Reading the interface of a minibinder for a Stappia protein

The starting design is a helical minibinder of 94 residues, modelled against cytochrome b pre-mRNA-processing protein 3 from Stappia.

Target sequence: MVFGLFRRRQRPEVIAAYTAIVAQARQPWLYVRYNVPDTVDGRFEMIMLHMILVLNRLRGEGDVAADFSQQLFDTFFADMDGSLREMGVGDLGVPKKVKKMAEAFYGRAGAIAEALAADGLQELENVVDRNLFADAPDAVASHAIARYLRTAADRLAHQDASSIIGGGPVWPEEPTDIG

Starting design: DDEDDEDDEDDEEDEKILREILEILEELLEILEDEEIDQKKKRELAKEVKKLIKNLSIKGKALVGFFEFGFSPTLIKYIIAAIKEYLEEKEEEQ

Every structure and outcome here is a prediction, with no binding measurement behind it.

The binder sits on the target through helix 3, helix 4 and the loop between them. From helix 3, F66 and F69 meet a hydrophobic patch around target F73 and F105. In the loop, F71 and S72 make backbone hydrogen bonds to target D74. From helix 4, T74, L75 and Y78 gather around target F77. Residues belong to the binder unless marked as the target's.

What happens with K61M, F69L and S72Y? In helix 3, K61 grazes target Y106 and F69 rests against target F73, F105, Y106 and A109, while S72 holds target D74. This design is expected to be a much weaker binder than the start and has no reliable pose. Losing a ring at 69 or crowding the loop could be responsible.

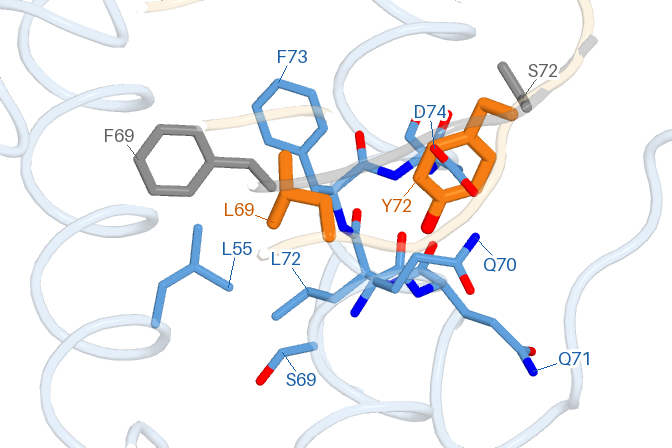
F69L and S72Y are overlaid on the earlier pose near target F73 and D74, with old side chains gray, new ones orange and target residues blue. Only one of the repeated predictions is pictured each time, with dashes for its possible hydrogen bonds; the text goes by what most predictions agree on, which may be fewer bonds.

How does helix 3 take G65L, F66A and E68R? G65 brushes target Y106, F66 contacts target F73, F77, A102 and F105, and E68 has no steady partner. The calculation strongly disfavors the combination and cannot place it confidently. Leucine may need more room than the glycine site offers, but the three effects cannot be separated.

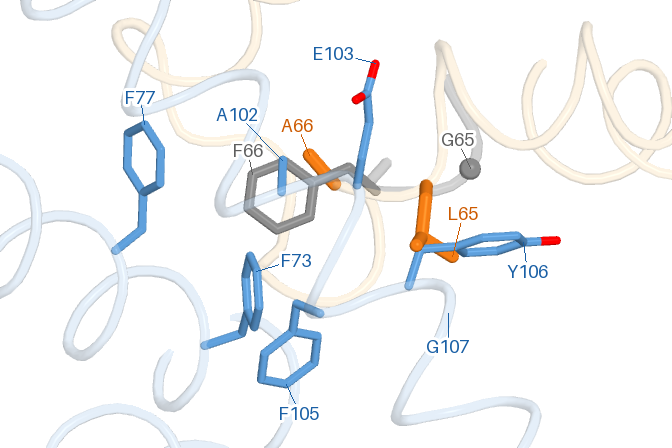
F66A and G65L are overlaid on the earlier pose near target F73, A102 and Y106.

What does G70L do alone? This loop glycine lies lightly against target Q70, F73 and D74. The mutation is predicted to be highly deleterious, leaving no convincing pose. Glycine fits tight spaces and allows unusual backbone angles, and the turn probably needs one or both properties.

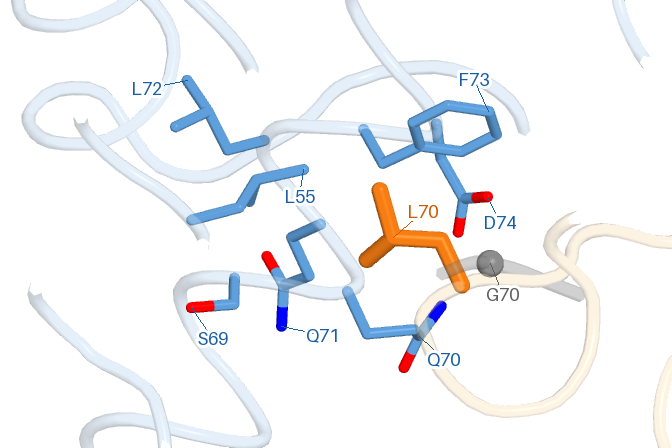
G70L is overlaid on the earlier pose near target Q70, F73 and D74.

What about E33D, F69Q and F71L? E33, in helix 1, makes no lasting target contact, F69 sits on the aromatic patch, and F71 leans on target Q70. A much weaker binder is expected, with no dependable placement. Polar glutamine on a hydrophobic surface is a plausible cause, though it is not tested alone.

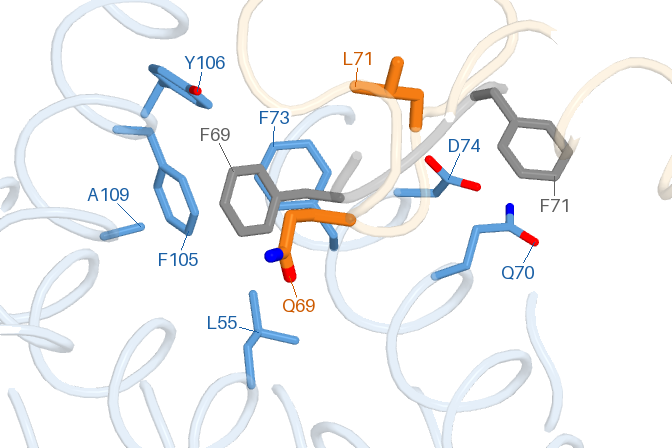
F69Q and F71L are overlaid on the earlier pose near target Q70, F73 and F105.

How do A62R, F69Y and T74K fare? A62, in helix 3, skims target E103 and Y106, F69 covers the patch around target F105, and T74 touches target F77. The set is predicted to be beneficial, and this design replaces the start as the current lead. K74 keeps target F77 and adds a salt bridge to target D81. Y69 contacts target L55, F73, F105 and A109, while R62 only grazes target E103. Lysine's hydrocarbon stem and charged tip suit a ring beside an acid, which may explain the gain, although the other mutations could contribute.

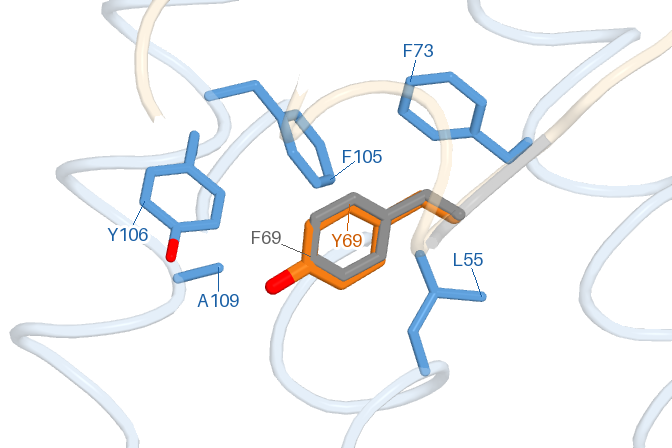
F69Y is shown among target L55, F73, F105, Y106 and A109.

What follows from R62K, L63V and F71I? In helix 3, R62 just reaches target E103 and L63 just reaches target K99, while F71 engages target Q70 and D74. The design is expected to be a weaker binder than the current lead. I71 preserves the loop contacts, K62 meets target Y106, F66 regains target F105, and V63 has no steady partner. These contacts do not readily explain the decline.

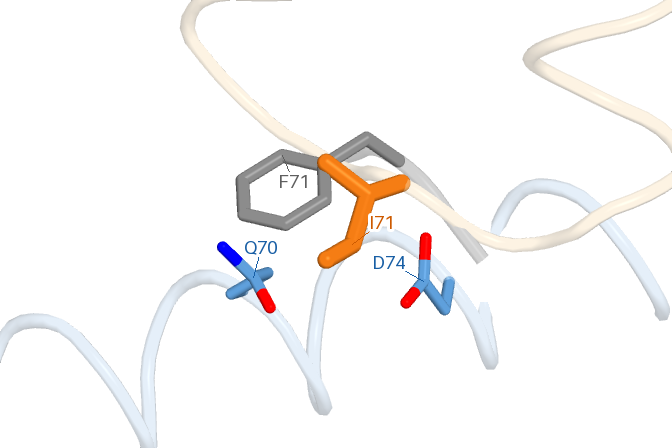
F71I is shown beside target Q70 and D74.

What is the effect of F66N, L75V and Y78T? In the current lead, F66 touches target F73 and A102, and L75 touches target F73 and F77. Y78 lies against target F77, V94, P95 and V98 and hydrogen bonds to target D81 and R85. The design is heavily disfavored by the calculation, and no trustworthy pose emerges. Shrinking all three side chains probably removes too much hydrophobic surface.

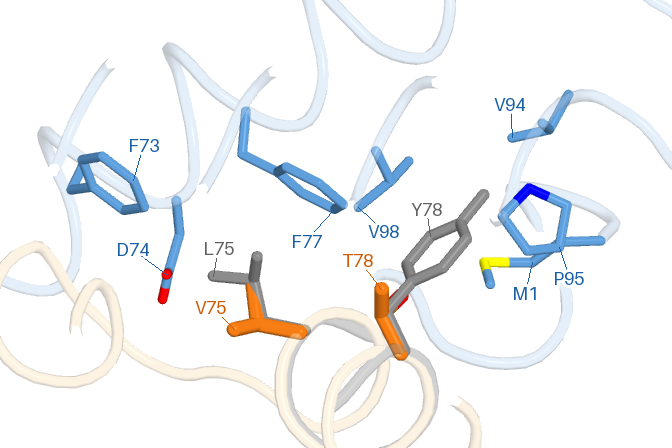
Y78T and L75V are overlaid on the earlier pose near target F73, F77 and V98.

Where do K61V, L63V and S72N take the design? K61 rests on target Y106, L63 brushes target K99, and S72 nestles against target D74. The result is expected to be a far weaker binder, with its position unresolved. Both designs that enlarge S72 fare badly, suggesting limited room, but both also replace K61.

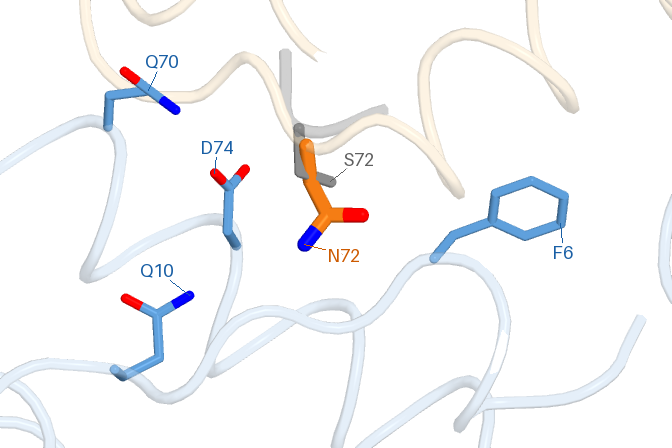
S72N is overlaid on the earlier pose near target Q70 and D74.

What if the only mutation is L75K? This helix 4 leucine lies against the rings of target F73 and F77. The change is predicted to be strongly deleterious, and no reliable complex results. Lysine would probably bury a charge between those rings, giving up contact with water for little return.

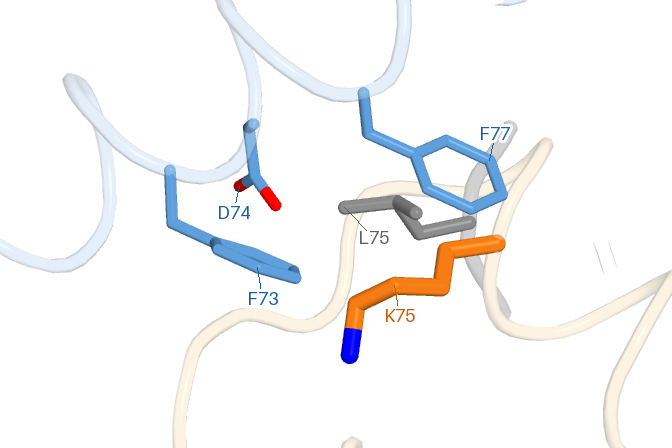
L75K is shown with target F73, D74 and F77.

How does the design respond to L32W, K74M and Y78H? L32, in helix 1, has no steady target contact, while K74 and Y78 both engage target F77 and D81. The calculation strongly disfavors this set and settles on no clear pose. Methionine cannot form the salt bridge and histidine offers a smaller, more polar ring, so either may contribute. Tryptophan could also disturb the binder's own fold.

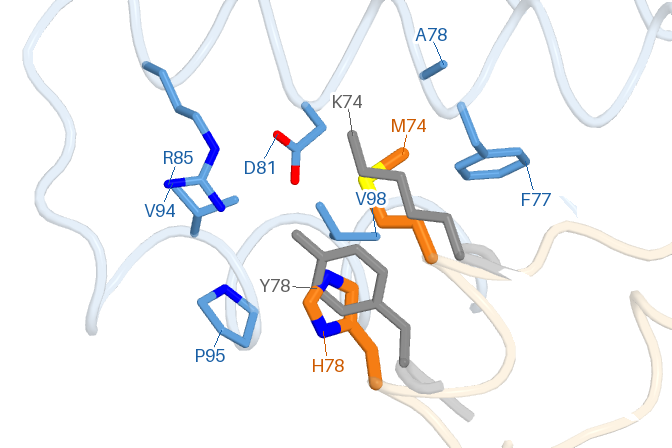
Y78H and K74M are shown near target F77, D81 and R85.

What does F66A do by itself? The helix 3 ring contacts target F73 and A102. The design is expected to be a stronger binder and becomes the current lead. A66 retains target A102, Y69 gains target Y106 and A82 gains target K99, although L75 loses target F73. A smaller residue may let the helices settle differently. The earlier loss involving F66A may therefore have come from G65L or E68R, though the background also differed.

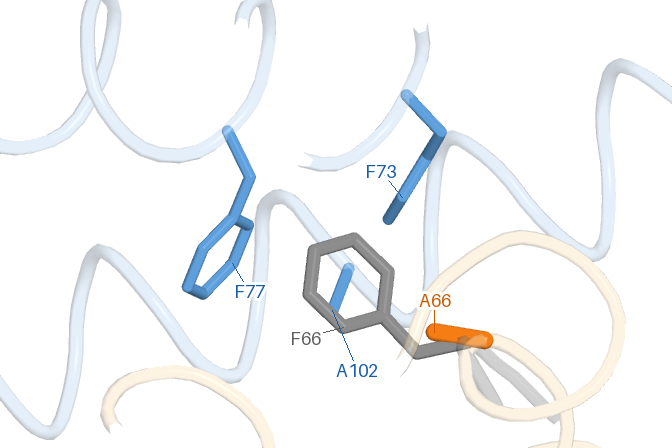
F66A is shown with target F73, F77 and A102.

What comes of E36V, K61E and G70E? E36 is a loop residue without a steady partner, K61 lies on target Y106, and G70 skirts target Q70, F73 and D74. Together they are predicted to be highly deleterious, with no credible pose. As with G70L, the turn may resist a side chain, and this one could also repel target D74. The charge reversal at 61 is another candidate.

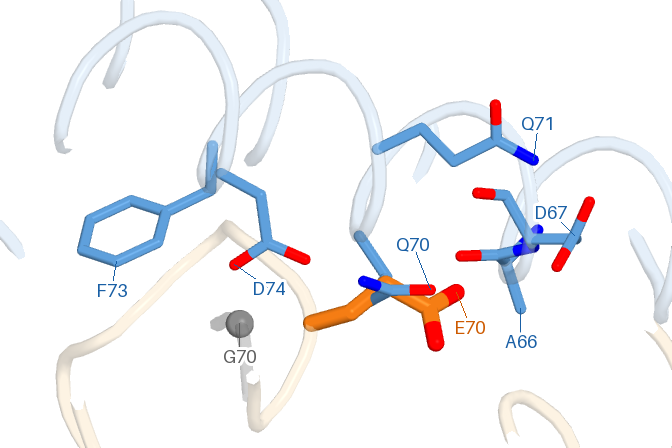
G70E is overlaid on the earlier pose near target Q70, F73 and D74.

How does Y69R compare with the current lead? The tyrosine spans target F73, F105, Y106 and A109. The mutant is expected to be a much weaker binder and cannot be placed with confidence. This patch appears to prefer an uncharged aromatic ring, consistent with the designs carrying leucine or glutamine here.

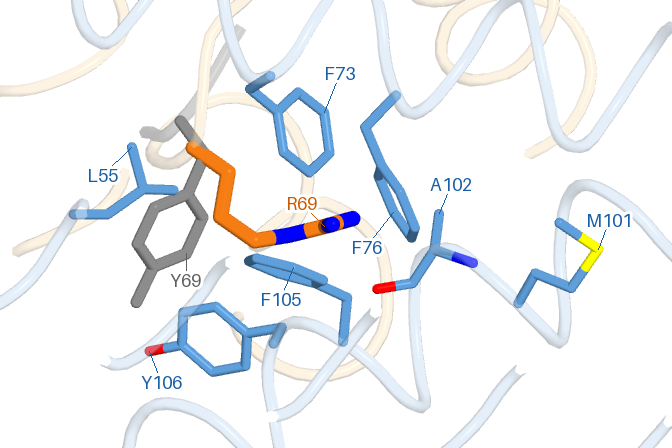
Y69R is overlaid on the earlier pose near target F73, F105 and Y106.

What do K50R, A66V and F71V bring? K50, in helix 2, has no regular partner, A66 touches target A102, and F71 meets target Q70 and D74. The calculation strongly favors this design, which becomes the current lead. Both valines keep their predecessors' contacts, and R50 grazes target Q70. Elsewhere, K74 gains target A78, L75 regains target F73 and Y78 picks up target V94. Y69 loses target Y106, and Y78 gives up its hydrogen bonds to target D81 and R85. Compact side chains may improve the seating of helix 4, but no single mutation can take the credit.

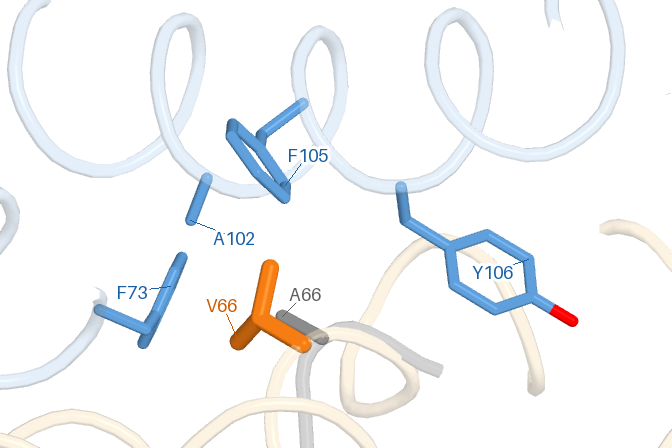
A66V is shown with target F73, A102, F105 and Y106.

What happens with E35R, Q39K and V66E? Loop residue E35 brushes target M1, V2 and F6, Q39 in helix 2 grazes target R9, and V66 sits on target A102. The set is predicted to be severely deleterious and yields no dependable pose. Glutamate on the hydrophobic patch is a likely cause, though added positive charge near target R9 may also matter.

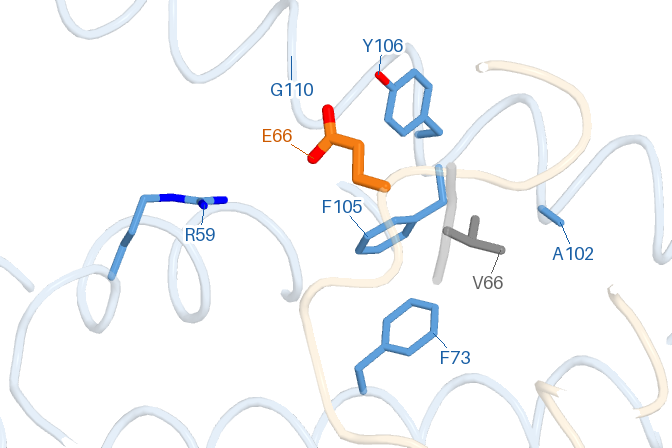
V66E is overlaid on the earlier pose near target F73, A102 and F105.

How do I37Q, K74V and L75I play out? Loop residue I37 skims target R9, K74 contacts target F77, A78 and D81, and L75 meets target F73 and F77. The design is expected to be a far weaker binder. V74 keeps only target F77, I75 holds both rings and adds target D74, Q37 has no steady contact, and Y78 loses target V94. The missing salt bridge may be important, and branching close to the backbone makes valine and isoleucine less suited to a helix.

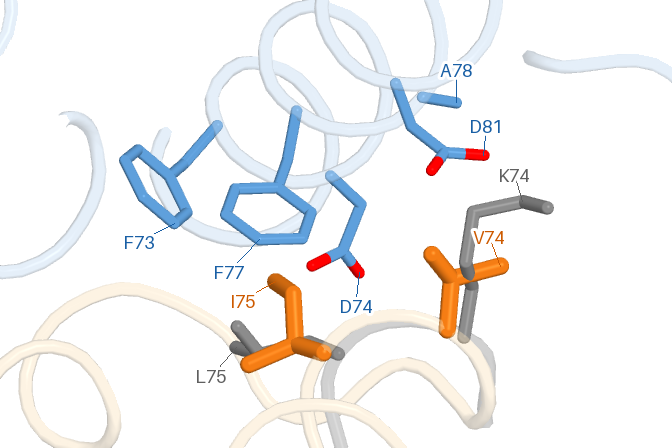
L75I and K74V are shown with target F73, F77 and D81.

The best design overall carries K50R, A62R, F66V, F69Y, F71V and T74K. It has a confidently modelled interface and is expected to be a much stronger binder than the start.

Final design: DDEDDEDDEDDEEDEKILREILEILEELLEILEDEEIDQKKKRELAKEVRKLIKNLSIKGKRLVGVFEYGVSPKLIKYIIAAIKEYLEEKEEEQ

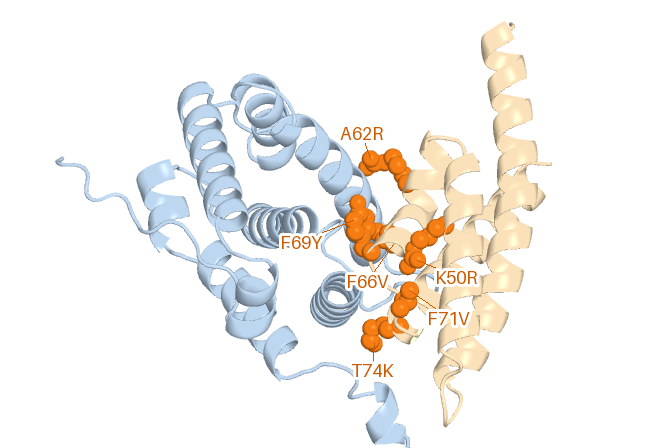
The final complex shows the target in pale blue and the binder in pale orange, with side chains that differ from the start as orange spheres.

The predictions favor a binder that covers the target's aromatic surface and offers polar partners to the neighboring acids. On helix 3, that means an aromatic ring at 69 against target F73 and F105, and a small hydrophobic residue at 66 against target A102. In the loop, they favor glycine at 70 and accept valine at 71 and serine at 72, with backbone hydrogen bonds to target D74. On helix 4, they favor lysine at 74 for target D81, with leucine at 75 and tyrosine at 78 around target F77. K61, against target Y106, also stays in every favored design.

The evidence is most direct at 66, 69, 70 and 75, where mutations are tested alone. Above all, the predictions argue against bulk at 70 and against charge at 69, 75 and probably 66.